Biochemist: The target is a FeoA-like protein from Pseudomonadota: MPSKTFDGSDASSAHTPLHRLPKGSRARVVEIAASALFGDMDDQVTLRLKELGFLPGATLQVIGFGLFGTDPIAVRINGTKFGLRRAEAEKVLAILHSA

The starting design is an 89-residue minibinder: SMSLEEIIEKYLAKPMTLKVIFELVDRLFFFLVKNAAEPVLDVFEASFKRLEKFVFKVLKSGKPVEPKALKKEVKKELKKILKEYRKHQ

The two are predicted to dock like this:
């Protein structure tokens, strides 16, 4: 099990992958976790996400999903909208805001 | 880069199958997230939920899904999306 991946057992302090946040929710980015899904390209995916503004402390809002559940996912971060594949969104760990 | 109308025209030129619909929906999602006001994305989601229900109803009936009937329903929903998109331009 990846040590940085939310595993569903402690919701009060849990880092939640972006694709599991509800539509309309607001959250703060904690980190971008490594993912076996991208193999040797994982570091470049991480760099791309950082360049898009997914940095620790950044605030985001989930604004929508595609027809197929959580893939793709639309988010707003730093005033800009992005679509992410679920595999990319899984790497973004966040803490859900109460408001 | 292609306009919303050009994307729609490209996909409507194909025989309408479930595969073509999935490709269209995926392409429109990314286009609208990038280029459209959020109410347009809400209309998009509602439209393709209605299309999903239509397809499920036909499949449940036991009748084949006719490409022309499917294209008609897809065009109906695309008109709603395009109308909302133009409203916000």
């Amino acid at each position: 099990m990846p040590s940085k991946t939310f595993d569903g057992s402690d919701a009060s302090s849990a880092h939640t992958p972006l694709h599991r946040l509800p539509k309309g929710s607001r959250a703060r980015v904690v980190e971008i976790a490594a993912s076996a899904l991208f193999g040797d390209m994982d570091d470049q995916v991480t760099l791309r996400l950082k360049e898009l503004g997914f940095l620790p402390g950044a605030t985001l809002q989930v604004i929508g999903f595609g027809l197929f559940g959580t893939d793709p996912i639309a988010v707003r971060i730093n005033g800009t909208k992005f679509g992410l594949r679920r595999a990319e969104a899984e790497k973004v760990l966040a803490i859900l805001h109460s408001a | 880069s292609m306009s919303l109308e050009e994307i729609i025209e490209k996909y409507l030129a194909k025989p309408m199958t479930l595969k073509v619909i999935f490709e269209l929906v995926d392409r429109l999602f990314f286009f609208l997230v990038k280029n459209a006001a959020e109410p347009v994305l809400d209309v998009f989601e509602a439209s393709f939920k209605r299309l999903e229900k239509f397809v499920f109803k036909v499949l449940k009936s036991g009748k084949p899904v006719e490409p022309k009937a499917l294209k008609k329903e897809v065009k109906k929903e695309l008109k709603k999306i395009l109308k909302e998109y133009r409203k916000h331009q």

How does it sit on the target?

Structural biologist: All the structures and binding outcomes here are computed predictions, not experimental measurements. The binder lays its second and third helices across the target's strands and adjoining loops. On helix 2, Phe22 and Val25 meet the target's Phe68 and Leu67, while Phe29, Phe30 and Val33 cover the surface around its Pro72, Ala74 and Gly83. Binder Asp26, Glu38, Asp42 and Glu45 pair with basic target residues.

Biochemist: What happens with glutamate in place of the binder's Asp26 and phenylalanine in place of Leu41?

Structural biologist: Predicted binding is about the same. Glu26 keeps the salt bridge to target Arg85 but approaches the like charge of Asp71. Phe41 rests against target Ile63, which leucine only grazed. The starting design remains the parent, the best so far and the basis for comparison.

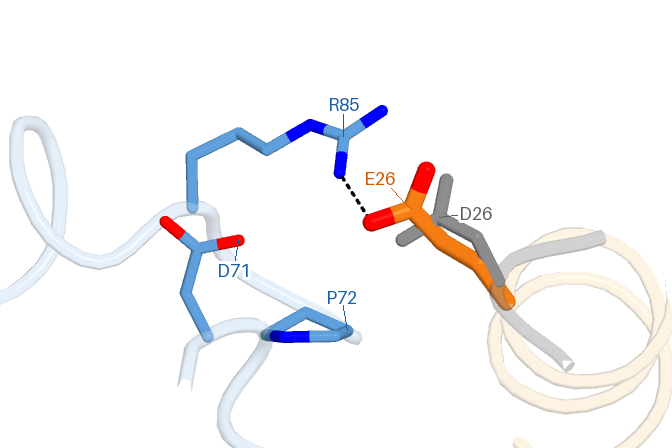
Glutamate in place of Asp26, with the old side chain gray, the new one orange, and target Asp71, Pro72 and Arg85 blue. Only one of the repeated predictions is pictured each time, with dashes for its possible hydrogen bonds; only those that persist from model to model count as bonds in the text.

Biochemist: And glutamate in place of Asp26 alone?

Structural biologist: That is predicted to be harmless, with no gain, so the parent stays. Either acid reaches target Arg85, which suggests some freedom in length. Elsewhere, binder Glu38 loses its contact with target Lys81.

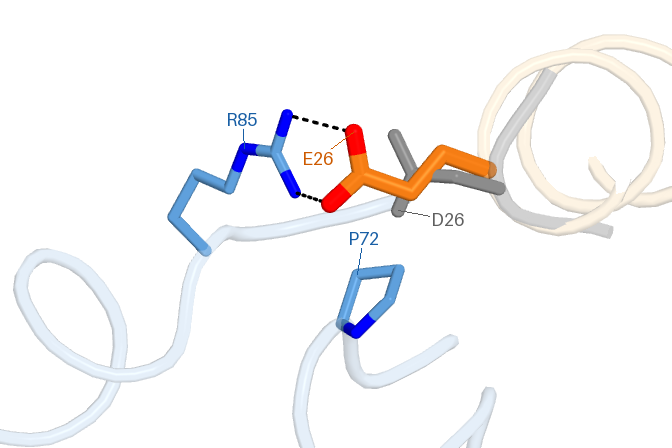
Glutamate in place of Asp26, beside target Pro72 and Arg85.

Biochemist: What about tyrosine in place of Glu45, on helix 3?

Structural biologist: Computed binding hardly moves, and the replacement is not kept. Glutamate forms a salt bridge with target Lys23 and a hydrogen bond to the backbone of Phe65. Tyrosine gives up both to lie against Phe65, apparently an even trade. The contact between binder Glu38 and target Lys81 again disappears.

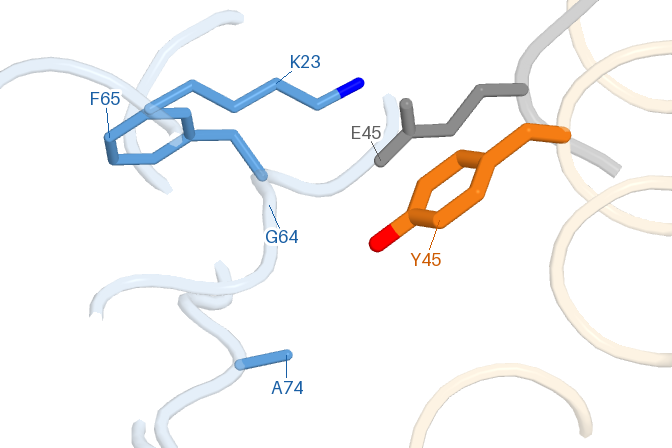
Tyrosine in place of Glu45, with target Lys23, Gly64, Phe65 and Ala74.

Biochemist: How does a mutant with phenylalanine in place of Ile21 and aspartate in place of Glu38 fare?

Structural biologist: It is predicted to stabilize the complex and becomes the parent. Glu38 pairs with target Arg76 and merely leans on Lys81, whereas the shorter Asp38 forms salt bridges with both. Neither residue at binder position 21 touches the target consistently. Better charge pairing is a plausible cause, but the replacements arrive together, so neither can claim the gain.

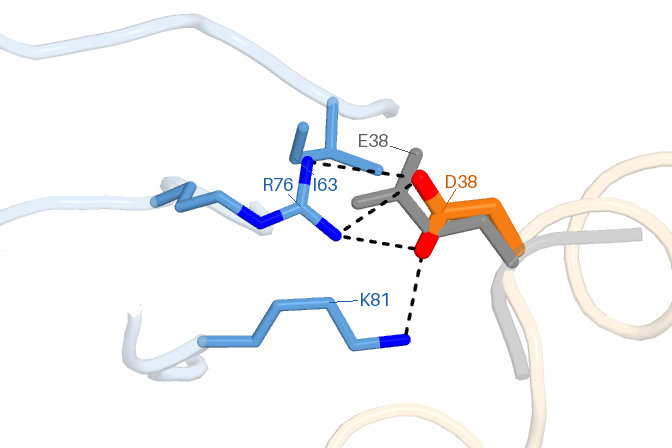
Aspartate in place of Glu38, near target Ile63, Arg76 and Lys81.

Biochemist: Suppose there is threonine in place of Phe30 and glutamate in place of Ala36.

Structural biologist: Predicted binding is far weaker, and both are dropped. In the parent, Phe30 covers target Pro72, Gly83 and Arg85, and the loop residue Ala36 makes a backbone hydrogen bond to target Lys81. The mutant cannot be placed reliably on the target. Losing the ring's broad surface could explain that, though Glu36 may contribute.

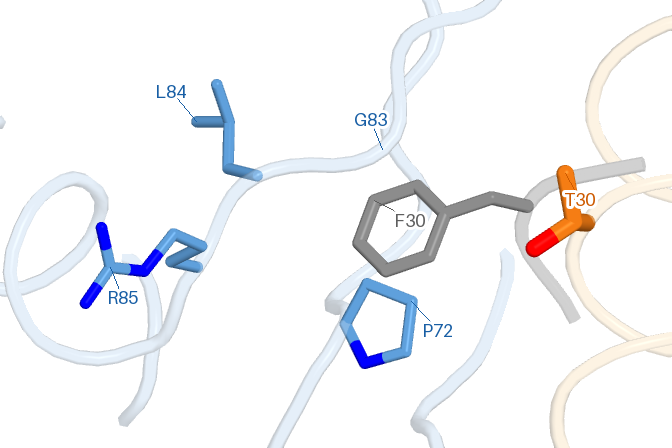
Threonine in place of Phe30, with target Pro72, Gly83, Leu84 and Arg85.

Biochemist: What does phenylalanine in place of Glu45 do?

Structural biologist: Computed binding goes up sharply, making this the new parent. The polar links to target Lys23 and Phe65 give way to a ring lying on Ile63 and Gly64, where glycine leaves the strand accessible. Binder Leu41 also gains contact with target Lys81, and binder Glu52 hydrogen-bonds to the backbone of target Phe68. Tyrosine's hydroxyl may favor a different ring placement, although that mutant also has a different parent.

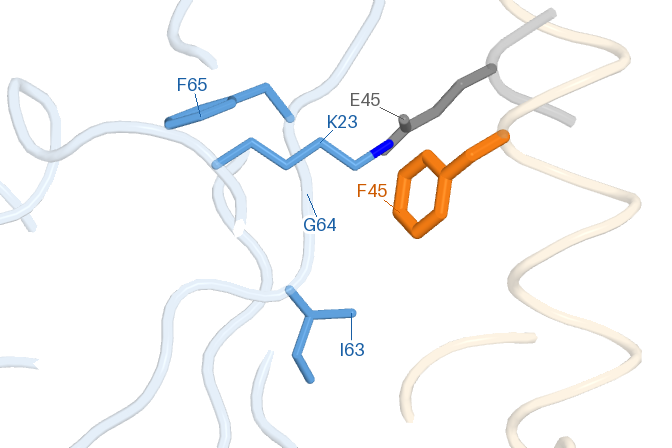
Phenylalanine in place of Glu45, alongside target Lys23, Ile63, Gly64 and Phe65.

Biochemist: And glutamate's amide cousin, glutamine, in place of Phe48, a turn along that helix?

Structural biologist: It is predicted to be helpful and is carried forward. Phe48 sits against target Gly66 and Leu67. Glutamine preserves those contacts and adds a hydrogen bond to the backbone of target Phe65, probably satisfying a polar group that a phenyl ring cannot.

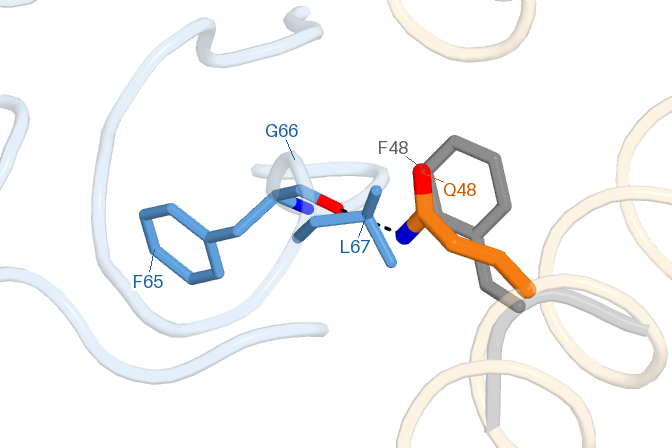
Glutamine in place of Phe48, next to target Phe65, Gly66 and Leu67.

Biochemist: Back on helix 2, what about lysine in place of Phe29?

Structural biologist: That is predicted to destabilize the complex severely, so Phe29 stays. Its ring nestles among target Phe65, Gly66, Pro72, Ile73 and Ala74. With lysine, no dependable binding arrangement emerges. A flexible, charged chain is presumably a poor fit for this largely nonpolar patch.

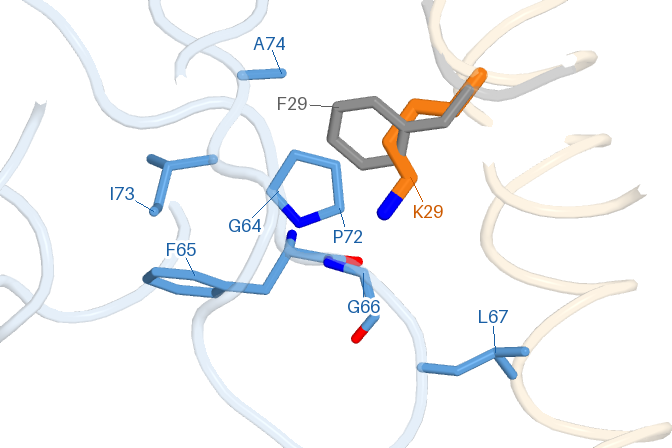
Lysine in place of Phe29, overlaid on the parent's pose, with target Gly64 to Leu67 and Pro72 to Ala74.

Biochemist: What comes of glutamate in place of Asp26 together with isoleucine in place of Phe30?

Structural biologist: Computed binding goes down steeply, and the parent stands. Ile30 only brushes target Pro72 and loses Gly83 and Arg85. Glu26 rests on Pro72 without the salt bridge to Arg85, while binder Phe29 gains contact with target Gly64. Since Glu26 alone looks harmless in the starting design, the lost ring is the likelier cause.

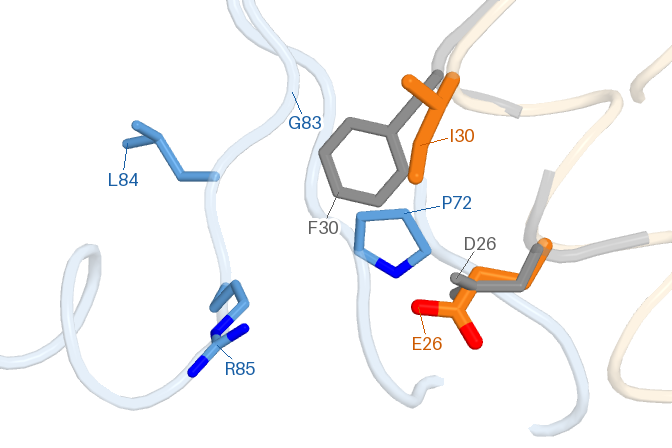
Isoleucine in place of Phe30 and glutamate in place of Asp26, with target Pro72, Gly83, Leu84 and Arg85.

Biochemist: How about methionine in place of Phe21?

Structural biologist: The prediction is essentially unchanged, and Phe21 is retained. In this parent the ring touches target Leu67, while methionine meets neighboring Phe68. Either nonpolar side chain seems to suit that loop.

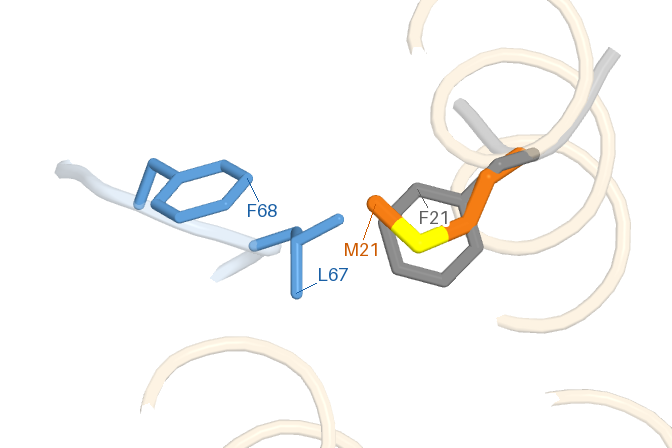
Methionine in place of Phe21, by target Leu67 and Phe68.

Biochemist: Take glycine in place of Phe22 with tyrosine in place of Phe29.

Structural biologist: The pair is predicted to be harmful and is set aside. Gly22 gives up nearly all of the ring's contact with target Leu67 and Phe68. Tyr29 keeps most of the old packing and hydrogen-bonds to the target backbone at Gly64, Phe65, Pro72 and Ala74, but binder Val33 loses target Ala74. Glycine may loosen the helix, or burying the hydroxyl may cost more than it returns. This mutant cannot separate the two.

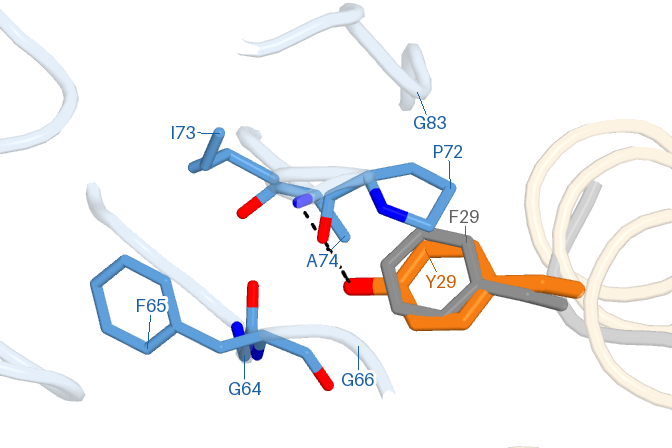
Tyrosine in place of Phe29, among target Gly64 to Gly66, Pro72 to Ala74, and Gly83.

Biochemist: And tryptophan in place of Phe29 plus leucine in place of Phe45?

Structural biologist: Predicted binding is much weaker, so neither is kept. Trp29 reaches target Gly64 but loses Ile73. Leu45 gives up the ring's contact with Gly64 and only skims target Lys23, Ile63 and Phe65. Binder Val33 and Leu41 also lose target Ala74 and Lys81, respectively. Too much bulk at 29, too little flat surface at 45, or both could be responsible.

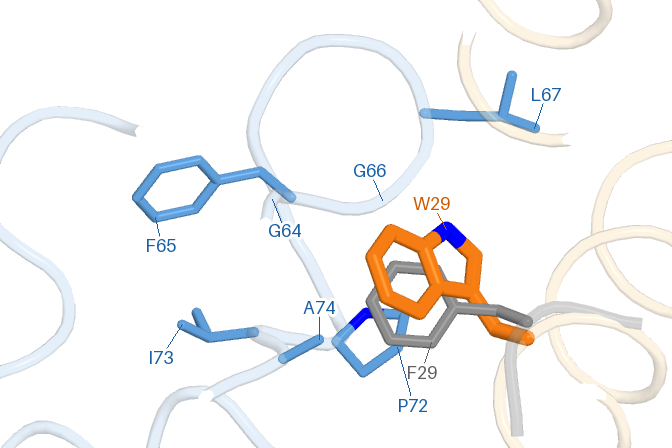
Tryptophan in place of Phe29, with target Gly64 to Leu67 and Pro72 to Ala74.

Biochemist: What is the effect of aspartate in place of Leu41?

Structural biologist: Computed binding holds level, leaving the parent as it is. Packing against target Lys81 becomes a salt bridge with it, while binder Val33 loses target Ala74. Lysine offers both a hydrocarbon stem and a charged tip, which may be why either partner serves.

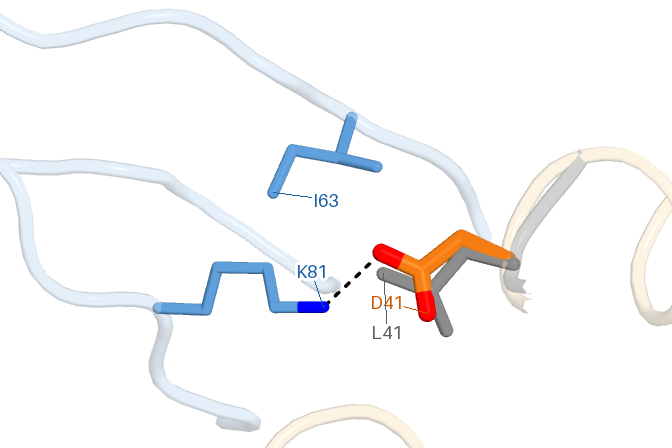
Aspartate in place of Leu41, near target Ile63 and Lys81.

Biochemist: And serine in place of Ala37, in the loop between the helices?

Structural biologist: It is predicted to be neutral and is not adopted. Alanine makes only glancing contact with target Lys81, and serine has no consistent partner. Binder Asp38 loses its salt bridge to Lys81, suggesting that this pairing is dispensable here.

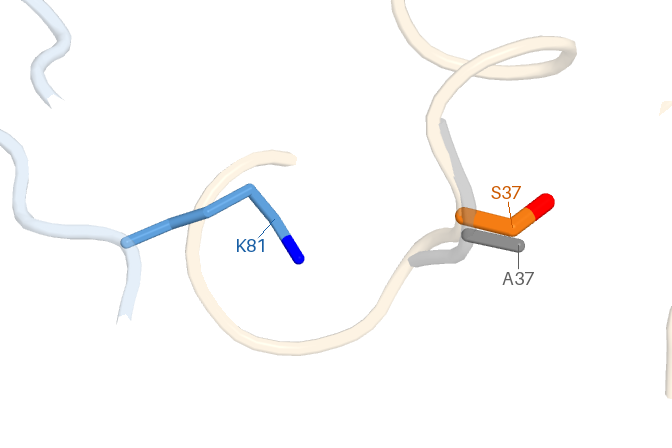
Serine in place of Ala37, with target Lys81.

Biochemist: What about alanine in place of Phe29 and histidine in place of Phe30?

Structural biologist: Together they are predicted to destabilize the complex greatly, and the parent stays. Of the target patch under Phe29, alanine reaches only Pro72. His30 holds target Pro72 and Gly83 but loses Arg85. Reduced nonpolar coverage is the probable reason, though each replacement's share is unknown.

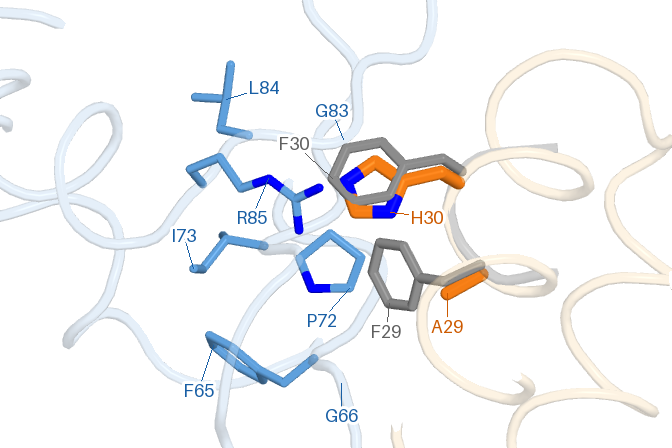
Alanine in place of Phe29 and histidine in place of Phe30, with target Phe65, Gly66, Pro72, Ile73 and Gly83 to Arg85.

Biochemist: How does asparagine in place of Phe22 fare?

Structural biologist: Predicted binding is little changed, so Phe22 remains. Asparagine scarcely reaches target Leu67 and Phe68, where the ring is well seated, and the contacts do not explain why that costs so little. It hints that the earlier Gly22 and Tyr29 mutant suffers from something beyond the missing ring at 22.

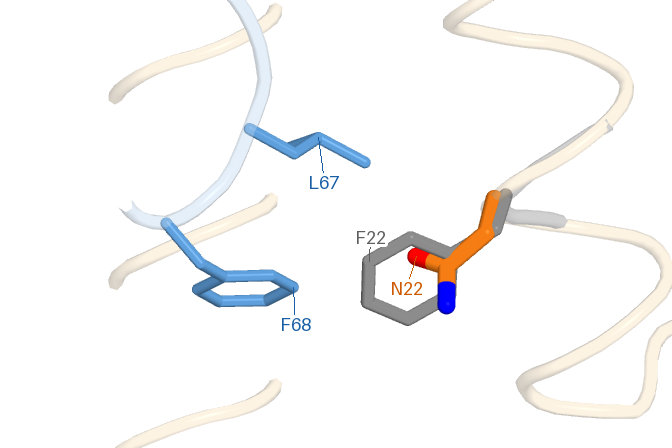
Asparagine in place of Phe22, beside target Leu67 and Phe68.

Biochemist: Which design ranks highest overall?

Structural biologist: The one carrying Phe21, Asp38, Phe45 and Gln48, whose predicted binding is far stronger than the starting design's: SMSLEEIIEKYLAKPMTLKVFFELVDRLFFFLVKNAADPVLDVFFASQKRLEKFVFKVLKSGKPVEPKALKKEVKKELKKILKEYRKHQ

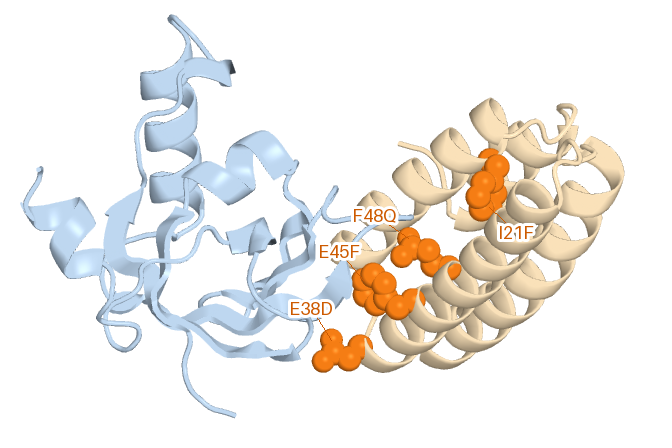
The whole final complex, with the target pale blue, the binder pale orange, and side chains that differ from the start as orange spheres.

Biochemist: So what does this target want from a binder?

Structural biologist: The predictions favor phenylalanines at binder positions 29 and 30, covering the surface around target Pro72, and another at 45, over target Gly64. At 48 they favor glutamine, which can both pack and hydrogen-bond to the target backbone. Acids at 26 and 38 complement target Arg85 and Arg76, while binder positions 21, 22, 37 and 41 allow some variation.

They argue against lysine at 29 and, less directly, against resizing or adding polarity to the rings at 29 and 30, since every mutant altering either has weaker predicted binding. An added salt bridge or hydrogen bond does not guarantee a predicted gain, and seems most useful where the existing packing survives.